# Editing an antibody Fv against a STAS domain

Target, a STAS domain-containing protein from Sphingomonadales: MADRLLVAPSTLTVRTVFTFANQILADIADSPSLELDLTECEELDLAALQVISAARSHAFDVGKTLTLSQPAQGALRSVLDRAGFTSDLSPADVDFWFHGEYPQ

Starting Fv (heavy chain H: and light chain L:, each numbered sequentially; target residues take no prefix): VH: QVQLVQSGPEVKKPGTSMKISCKASGFTSDGIVIQWVRQARGQRLEWIGWIDLDDGNANYAQKFQERVTITRDMSTSTAYMELSSLRSEDTAVYYCAADLDQEKPFEYWGQGTLVTVSS VL: DIQMTQSPSSLSASVGDRVTITCRASQSGIILLNWYQQKPGRAPKLLIYAVKFLQSGVPSRFSGSGSGTDFTLTISSLQPEDFATYYCQQWFGGRLTFGQGTKLEIK

The predicted pose of the binder on its target:
């Protein structure tokens, strides 16, 4: 049961992503689980990936659940591929980014 | 070819100000962010702040916020960092560095500018 | 601001050794952690970004790991060109800080 949903803005880049990171921190602190909805995000860069990756690690370390509302697609999938995130995926990475099914 | 070229070394007296330029060239995309970092001899790197060359938004490290102003000139793709009320502990090499708009912080670095503050 | 503390401050090692450098944050959070190499008289060079990802052109003997407040840079087989000072750098809330550095010297 997801206790909290956070919807990302249409743009997550080095200029804007720190506000999103602070929102993630607050929601993780207040809830046992957080779901991130990136479906409306049309532009994101490596800073956004760094934030999401760090949030994933933080949630794990504090015993909380962080998930994506949808498997990575569109802009998120594109930046994951370009940044090399998809070149050596572990089963846990496939679960997190792609809900267990990595599409070609 | 991506390049950051900084203005030359400066010698300053305490209580004055200094202003360093950092000209970016060879970037093909909008949204370049210029970071400013300094390093005193034998000391750690210190982040000072950054500026977006497109919109002029800047963010400053807490330590420097009362004394630093970072500005830019869009027409020349140049960032400027001005530090006021100089003290001897401000003696350092000052670097600018650039983020490409979506990839990695501090990927490209300027050559450094030595600023010496002495009485 | 989050302070980053590196261990050790200096380290002597031989070519071929496995070297581990650690970086600890003063508080937990969403920490974007990078590693830089700096040789004397030169600007730092990015090695690792987002904890574990190699910058283009960085040899595969370099690796990064960690989470929470504890992060590690590993050089699996030290080479002569690896003698340098290494810095971790974090990004939190739009603000950045560097660790104090670890000087790696040849034994």
């Amino acid at each position: 049961m997801a206790d909290r949903l956070l919807v990302a803005p249409s743009t997550l880049t080095v200029r804007t992503v720190f506000t999103f990171a602070n929102q993630i921190l607050a929601d993780i602190a207040d809830s046992p689980s957080l779901e991130l909805d990136l479906t409306e995000c049309e532009e994101l860069d490596l800073a956004a990936l760094q934030v999401i990756s760090a949030a994933r690690s933080h949630a794990f370390d504090v015993g909380k659940t962080l998930t994506l509302s949808q498997p990575a697609q569109g802009a998120l999938r594109s930046v994951l591929d370009r940044a090399g995130f998809t070149s050596d995926l572990s089963p846990a990475d496939v679960d997190f980014w792609f809900h267990g099914e990595y599409p070609q | 070819q991506v390049q950051l070229v900084q203005s030359g070394p400066e010698v300053k007296k305490p209580g004055t100000s200094m202003k360093i330029s950092c000209k970016a060239s060879g970037f093909t995309s909008d949204g370049i962010v210029i970071q400013w970092v300094r390093q005193a001899r034998g000391q750690r790197l210190e982040w000072i702040g950054w500026i977006d060359l497109d919109d002029g938004n800047a963010n400053y490290a807490q330590k420097f916020q009362e004394r630093v102003t970072i500005t830019r000139d869009m027409s020349t793709s140049t960032a400027y960092m001005e530090l006021s009320s100089l003290r001897s502990e401000d003696t350092a090499v000052y670097y600018c560095a650039a983020d490409l708009d979506q990839e990695k912080p501090f990927e490209y670095w300027g050559q450094g500018t030595l600023v010496t503050v002495s009485s | 601001d989050i302070q980053m503390t590196q261990s050790p401050s200096s380290l002597s090692a031989s070519v071929g050794d496995r070297v581990t450098i650690t970086c600890r944050a003063s508080q937990s959070g969403i920490i974007l952690l990078n590693w830089y190499q700096q040789k004397p008289g030169r600007a730092p060079k990015l090695l690792i970004y987002a904890v574990k990802f190699l910058q283009s052109g960085v040899p595969s003997r370099f690796s990064g790991s960690g989470s929470g407040t504890d992060f590690t840079l590993t050089i699996s087989s030290l080479q002569p060109e690896d003698f340098a000072t290494y810095y971790c750098q974090q990004w939190f809330g739009g603000r950045l800080t560097f660790g104090q550095g670890t000087k790696l010297e040849i034994k």

All structures and binding effects here are computed predictions and may be mistaken.

## Step 1

When H:D54N, H:D99E, L:I30V and L:L32K are modeled together, the complex is destabilized. Neither version docks convincingly, so contacts cannot explain the difference. The starting design remains the template.

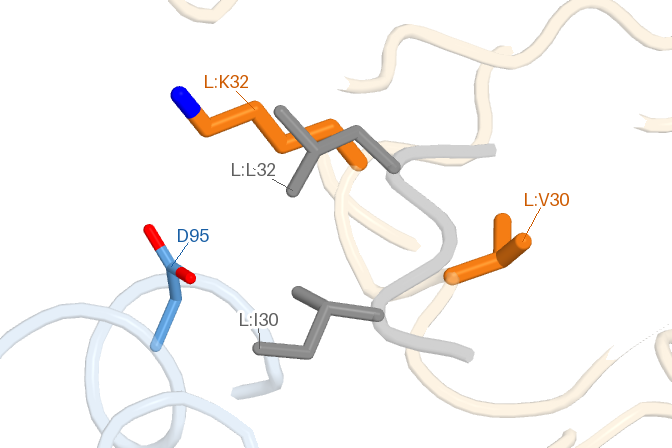
L:I30V and L:L32K near target Asp95, with the old binder overlaid on the new pose (old side chains gray, new orange, target blue). Here and below, any dashes link polar atoms that lie close in one sampled model; some don't hold up in repeat predictions, and the text doesn't count them.

## Step 2

Carrying L:L32I, the binder is greatly improved in predicted binding and becomes the template. A defined pose emerges, with L:Ile32 in CDR-L1 against Phe18, Gln50 and Val51. Isoleucine branches closer to the backbone than leucine, which may help seat the loop on this largely hydrophobic patch.

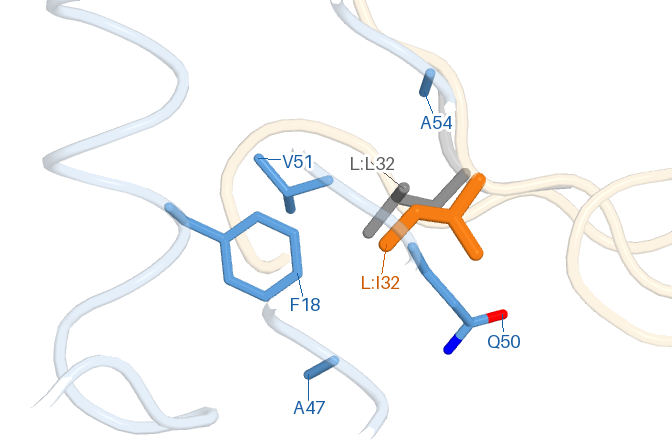
L:L32I with target Phe18, Ala47, Gln50, Val51 and Ala54.

## Step 3

With H:E103F and L:G29P, the modeled interaction is severely undermined. H:Glu103 in CDR-H3 only grazes Arg82, and L:Gly29 brushes Leu25 and His58. Such light contacts do not explain why the variant has no reliable pose. The template stays.

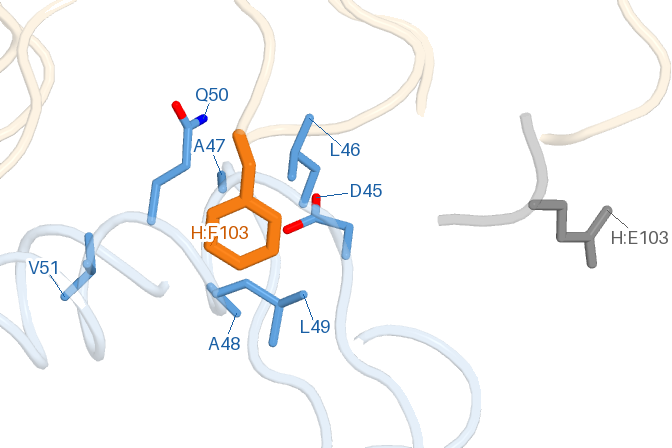
H:E103F overlaid on the earlier pose, beside target Asp45 through Val51.

## Step 4

After H:V33Y, H:D52E, L:A50I and L:G93R, predicted binding is worse than the template's, and the edits are dropped. The pose shifts. L:Ile50 adds contact with Leu46 and L:Arg93 lies against Phe18, but the L:Ala50 backbone hydrogen bond to Gln50 disappears. H:Tyr33 trades packing on Val14 for a glancing touch of Arg15, and H:Glu52 loses the salt bridge that aspartate makes with Arg15. These losses plausibly outweigh the new packing.

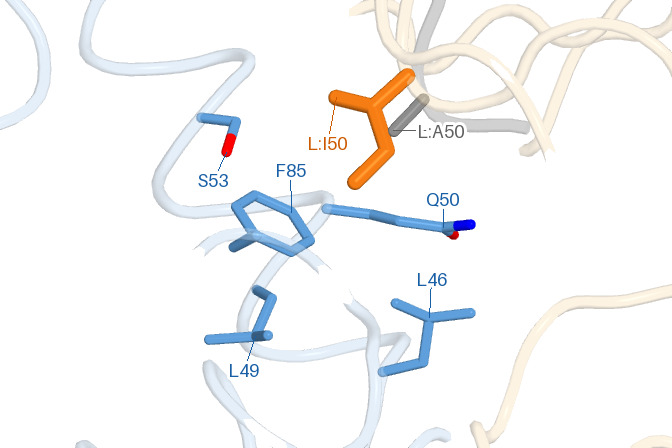
L:A50I with target Leu46, Leu49, Gln50, Ser53 and Phe85.

## Step 5

The L:I30F variant will presumably bind far more weakly than the template, which stays. L:Ile30 nestles among Ala21, Ile24, Leu25, Val51, Ala54 and Ala55. With phenylalanine, no credible pose remains, suggesting that this hydrophobic pocket poorly accommodates a broad, rigid ring.

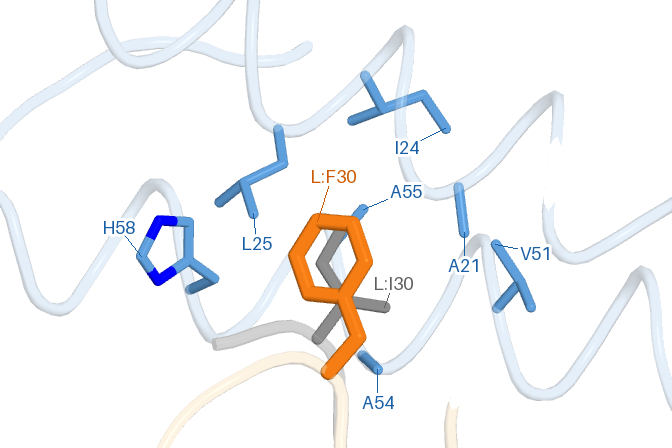
L:I30F with target Ala21, Ile24, Leu25, Val51, Ala54 and Ala55.

## Step 6

When L:I30A and L:Y49F are modeled, the complex is strongly destabilized and loses its defined pose. Alanine would underfill the L:Ile30 pocket. Framework L:Tyr49 rests on Leu46 and hydrogen-bonds to the Ala83 backbone, a bond phenylalanine cannot make. Either loss could be responsible, and neither edit is kept.

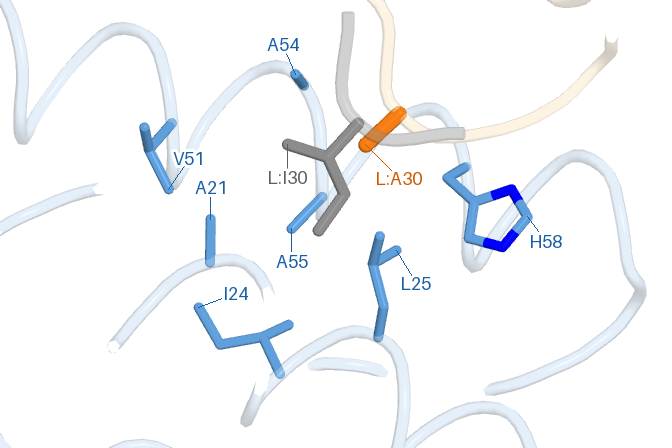
L:I30A with target Ala21, Ile24, Leu25, Val51, Ala54 and Ala55.

## Step 7

Carrying L:G29R and L:I32V, the binder is badly impaired in predicted binding and is set aside. Its placement becomes uncertain. Valine offers one carbon less to Phe18, Gln50 and Val51, while arginine brings bulk and charge beside Leu25 and His58. The two effects cannot be separated.

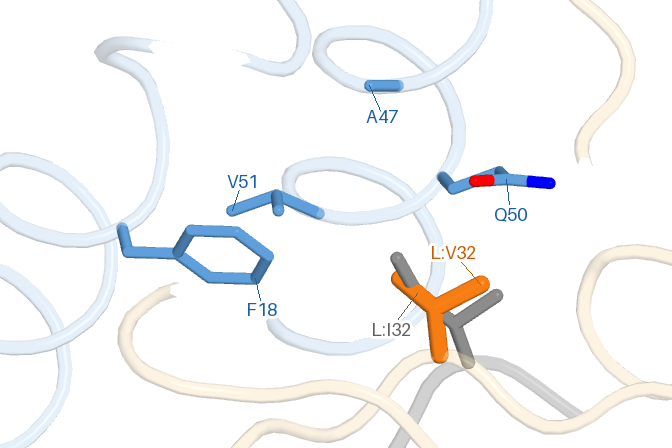
L:I32V with target Phe18, Ala47, Gln50 and Val51.

## Step 8

With H:V33L, H:Q102K, H:P105Y and L:I30F, the computed interaction is heavily undermined, leaving no dependable pose. The heavy-chain edits replace residues touching Val14, Leu44 with Asp45, and Leu46, respectively. Since L:I30F alone has the same effect, little can be learned about them. The template stays.

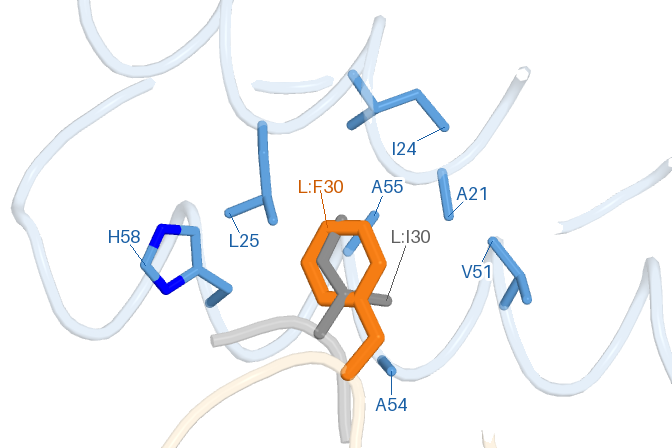
L:I30F with target Ala21, Ile24, Leu25, Val51, Ala54 and Ala55.

## Step 9

After H:G31M and H:Q102D, predicted binding is about on par with the template, which is retained. H:Met31 gives CDR-H1 a new contact with Thr13. H:Asp102 gives up glutamine's hydrogen bond to the Leu44 backbone and its packing on Asp45, and only skims Arg82. Gain and loss may cancel, or both may be minor.

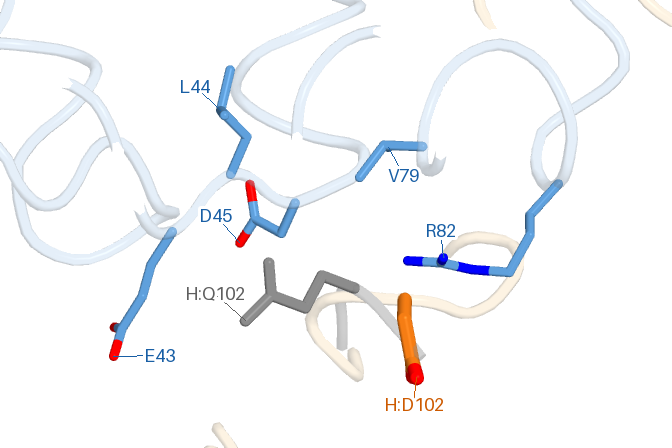
H:Q102D with target Glu43, Leu44, Asp45, Val79 and Arg82.

## Step 10

The variant with H:G31I, L:I32Q, L:A50T and L:G94T is expected to bind far more weakly, and is discarded. It finds no reliable pose. The two glycines have little or no target contact, so suspicion falls on polar glutamine replacing L:Ile32 beside Phe18 and Val51, and on threonine crowding the spot where L:Ala50 meets Gln50.

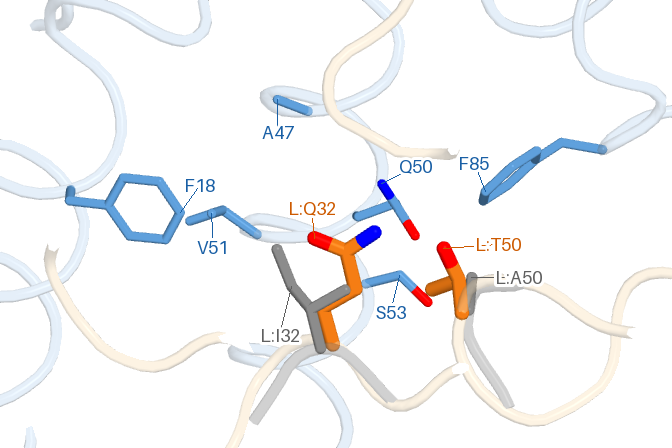
L:I32Q and L:A50T overlaid on the earlier pose, near target Phe18, Gln50, Val51 and Phe85.

## Step 11

When H:E103F, H:K104S, L:G29P and L:W91L are modeled, the complex is stabilized, and this variant becomes the template. H:Phe103 lies against Asp45 and Leu46, and L:Pro29 turns glycine's faint contact with Leu25 and His58 into real packing. L:Leu91 keeps tryptophan's contact with Phe18 but not Val14. Position H:104 stays off the target.

Elsewhere, L:Ile32 gains Ala47, L:Ala50 gains Phe85 and L:Phe92 gains Phe18, while L:Ile30 leaves Ile24 and the L:Gly68 backbone bond to Asp61 goes. H:E103F and L:G29P fare badly as a pair in step 3, so they appear to need one or both of the other edits. Perhaps the smaller L:Leu91 lets the loops settle.

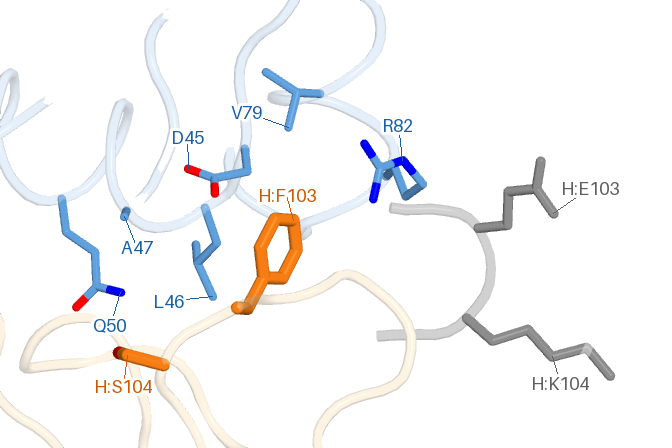
H:E103F and H:K104S near target Asp45, Leu46, Val79 and Arg82, with the old binder overlaid on the new pose.

## Step 12

Carrying H:V33D and L:G94D, the binder is improved in predicted binding and takes over as the template. H:Val33 has no stable contact by this point, whereas H:Asp33 forms a salt bridge with Arg15, on a target loop. L:Asp94 loses glycine's faint touch of Phe18. The charge pairing is the likelier source of the gain, though it is not tested alone.

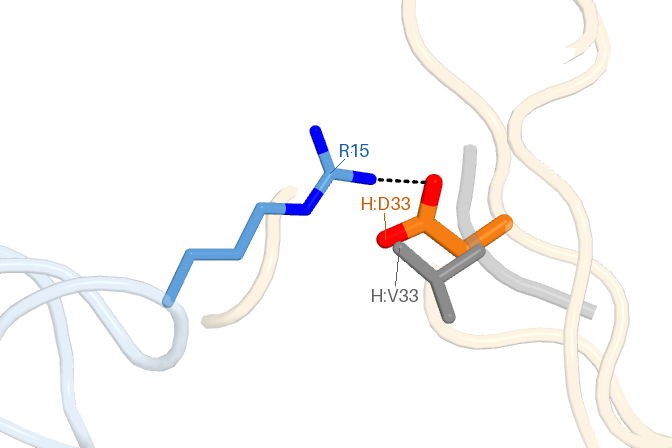
H:V33D with target Arg15.

## Step 13

With H:G31N and H:N57E, the modeled interaction is essentially undisturbed, and the template stays. Neither original residue holds the target. H:Asn31 grazes Glu43, and H:Glu57 in CDR-H2 makes another salt bridge to Arg15. That arginine already pairs with H:Asp33 and H:Asp52, so a further acid may have little to add.

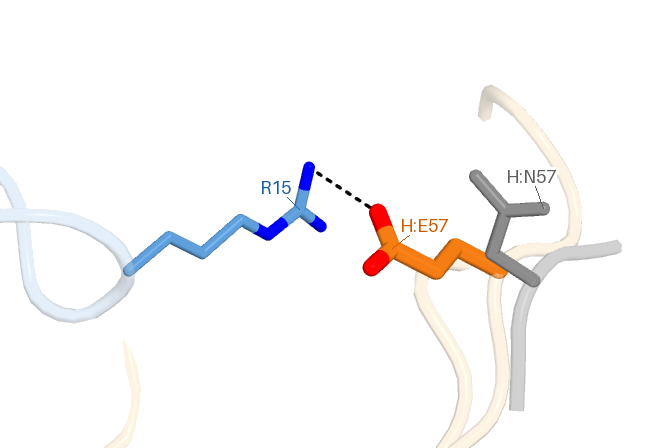
H:N57E with target Arg15.

## Step 14

After L:P29F, L:Y49T, L:F53E and L:L91F, predicted binding is far worse than the template's, and the edits are dropped. No clear pose survives. Larger rings replace residues already fitted against Leu25, His58 and Phe18. Threonine is probably too short to bridge Leu46 and Ala83 as L:Tyr49 does, and glutamate puts a charge where L:Phe53 meets Phe85. Any of these could contribute.

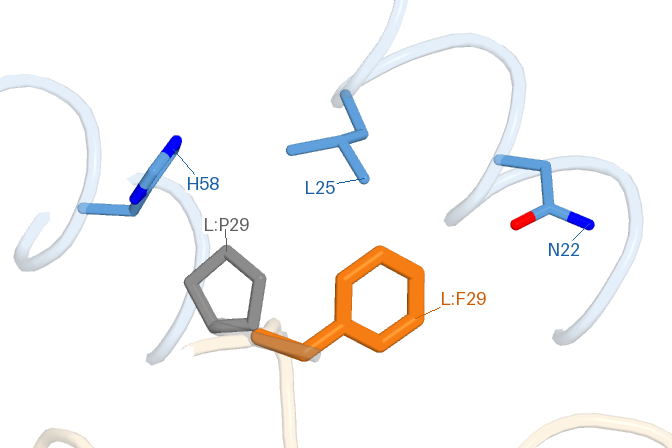
L:P29F with target Asn22, Leu25 and His58.

## Step 15

The variant with L:V51A and L:F92Y will presumably bind much more weakly, so the template stays. L:Tyr92 keeps Phe18 and adds a hydrogen bond to Asn22, and H:Gln102 gains contacts with Leu46. Position L:51 touches the target in neither form. However, H:Pro105 leaves Leu46, L:Pro29 leaves His58, the L:Ala50 backbone bond to Gln50 breaks, and L:Lys52 approaches the like-charged Arg56. The new bonds seem a poor exchange for this wider disturbance.

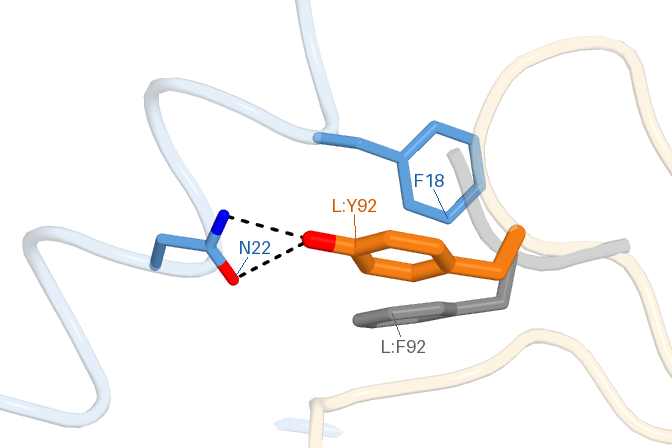
L:F92Y with target Phe18 and Asn22.

## Step 16

When L:S28H, L:I32L, L:L33F and L:F53T are modeled, the complex is destabilized, and none is kept. L:His28 packs against Leu25, and L:Leu32 retains isoleucine's partners, so leucine can occupy this site in this context. The backbone bond to Gln50 passes from L:Ala50 to L:Phe33. L:Thr53 only brushes Ala83 and Phe85, making lost aromatic packing on Phe85 one plausible cause.

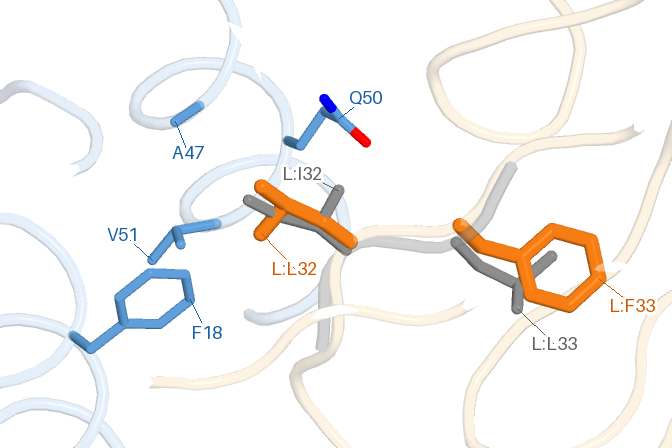
L:I32L and L:L33F with target Phe18, Ala47, Gln50 and Val51.

## Step 17

Carrying L:I30F, the binder is severely impaired in predicted binding relative to the present template, which stays. This time a pose persists. The ring touches Ala21, Leu25, Ala54 and Ala55 but misses Ile24 and Val51. Although H:Phe103 gains Ala83, L:Ala50 loses Phe85 and its bond to Gln50, and L:Leu91 loses Phe18. The ring seems to sit poorly in the pocket and unseat neighboring loops.

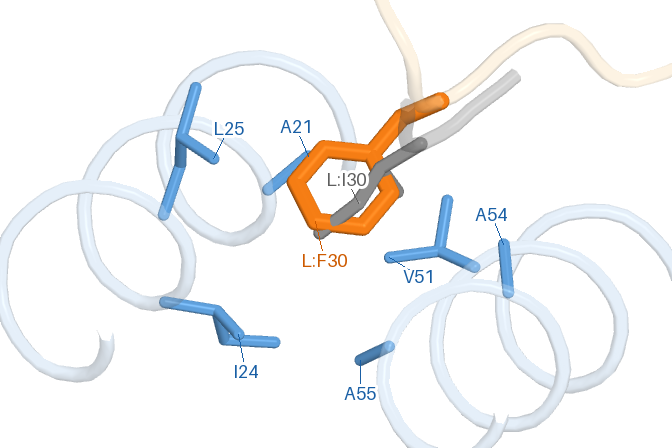
L:I30F with target Ala21, Ile24, Leu25, Val51, Ala54 and Ala55.

## Step 18

Due to H:P105G, the predicted interaction is strongly undermined, and the template stays. H:Pro105 packs against Leu46, while glycine makes no lasting contact. L:Ala50 also loses its Gln50 bond and Phe85 contact. Proline probably both covers Leu46 and stiffens CDR-H3, helping to position the adjoining light chain.

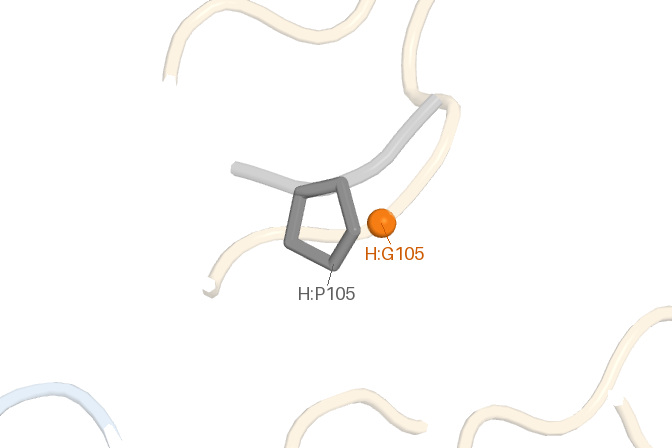
H:P105G, with the old binder overlaid on the new pose and no target residue close enough to draw.

## The resulting design

The best design comes from step 12 and carries H:V33D, H:E103F, H:K104S, L:G29P, L:L32I, L:W91L and L:G94D. It is predicted to bind far better than the start, with moderate confidence in the interface.

Final sequence: VH: QVQLVQSGPEVKKPGTSMKISCKASGFTSDGIDIQWVRQARGQRLEWIGWIDLDDGNANYAQKFQERVTITRDMSTSTAYMELSSLRSEDTAVYYCAADLDQFSPFEYWGQGTLVTVSS VL: DIQMTQSPSSLSASVGDRVTITCRASQSPIIILNWYQQKPGRAPKLLIYAVKFLQSGVPSRFSGSGSGTDFTLTISSLQPEDFATYYCQQLFGDRLTFGQGTKLEIK

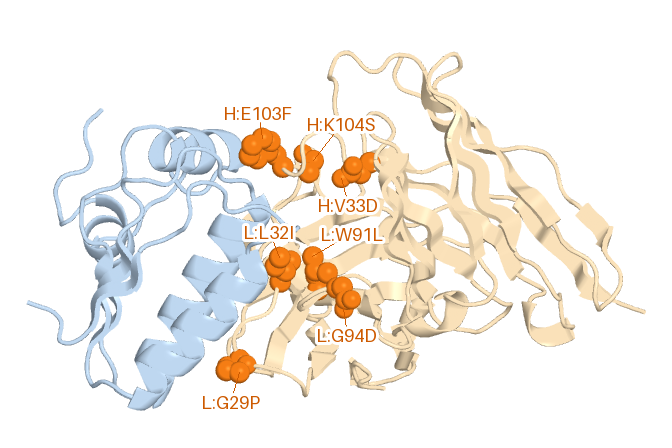
The final complex, with the target pale blue, the binder pale orange and side chains that differ from the start as orange spheres.

## What this target wants

The predictions favor compact hydrophobic side chains in CDR-L1: L:Ile30 in the pocket of Ile24, Leu25, Val51, Ala54 and Ala55, and L:Ile32 against Phe18, Ala47 and Gln50. Both choices are supported by single edits, as is H:Pro105 on Leu46.

The rest is inferred from contacts and grouped edits. L:Pro29 covers Leu25 and His58, L:Leu91 and L:Phe92 meet Phe18, L:Phe53 meets Phe85, and H:Phe103 ends up against Val79 and Arg82. Hydrogen bonds tie L:Tyr49 to the Ala83 backbone, L:Ser67 to Asp61, and the H:Gln102 backbone to that of Leu46. Small L:Ala50 bonds through its backbone to Gln50, a link missing from several variants predicted to be weaker. Arg15 suits the acids H:Asp33 and H:Asp52, with H:Trp50 packed alongside.

The predictions disfavor phenylalanine at L:30, glycine at H:105 and, less certainly, polar replacements for the hydrophobic contact residues. An extra acid at Arg15 shows no clear benefit, and a new hydrogen bond appears to be worth little if the surrounding packing slips.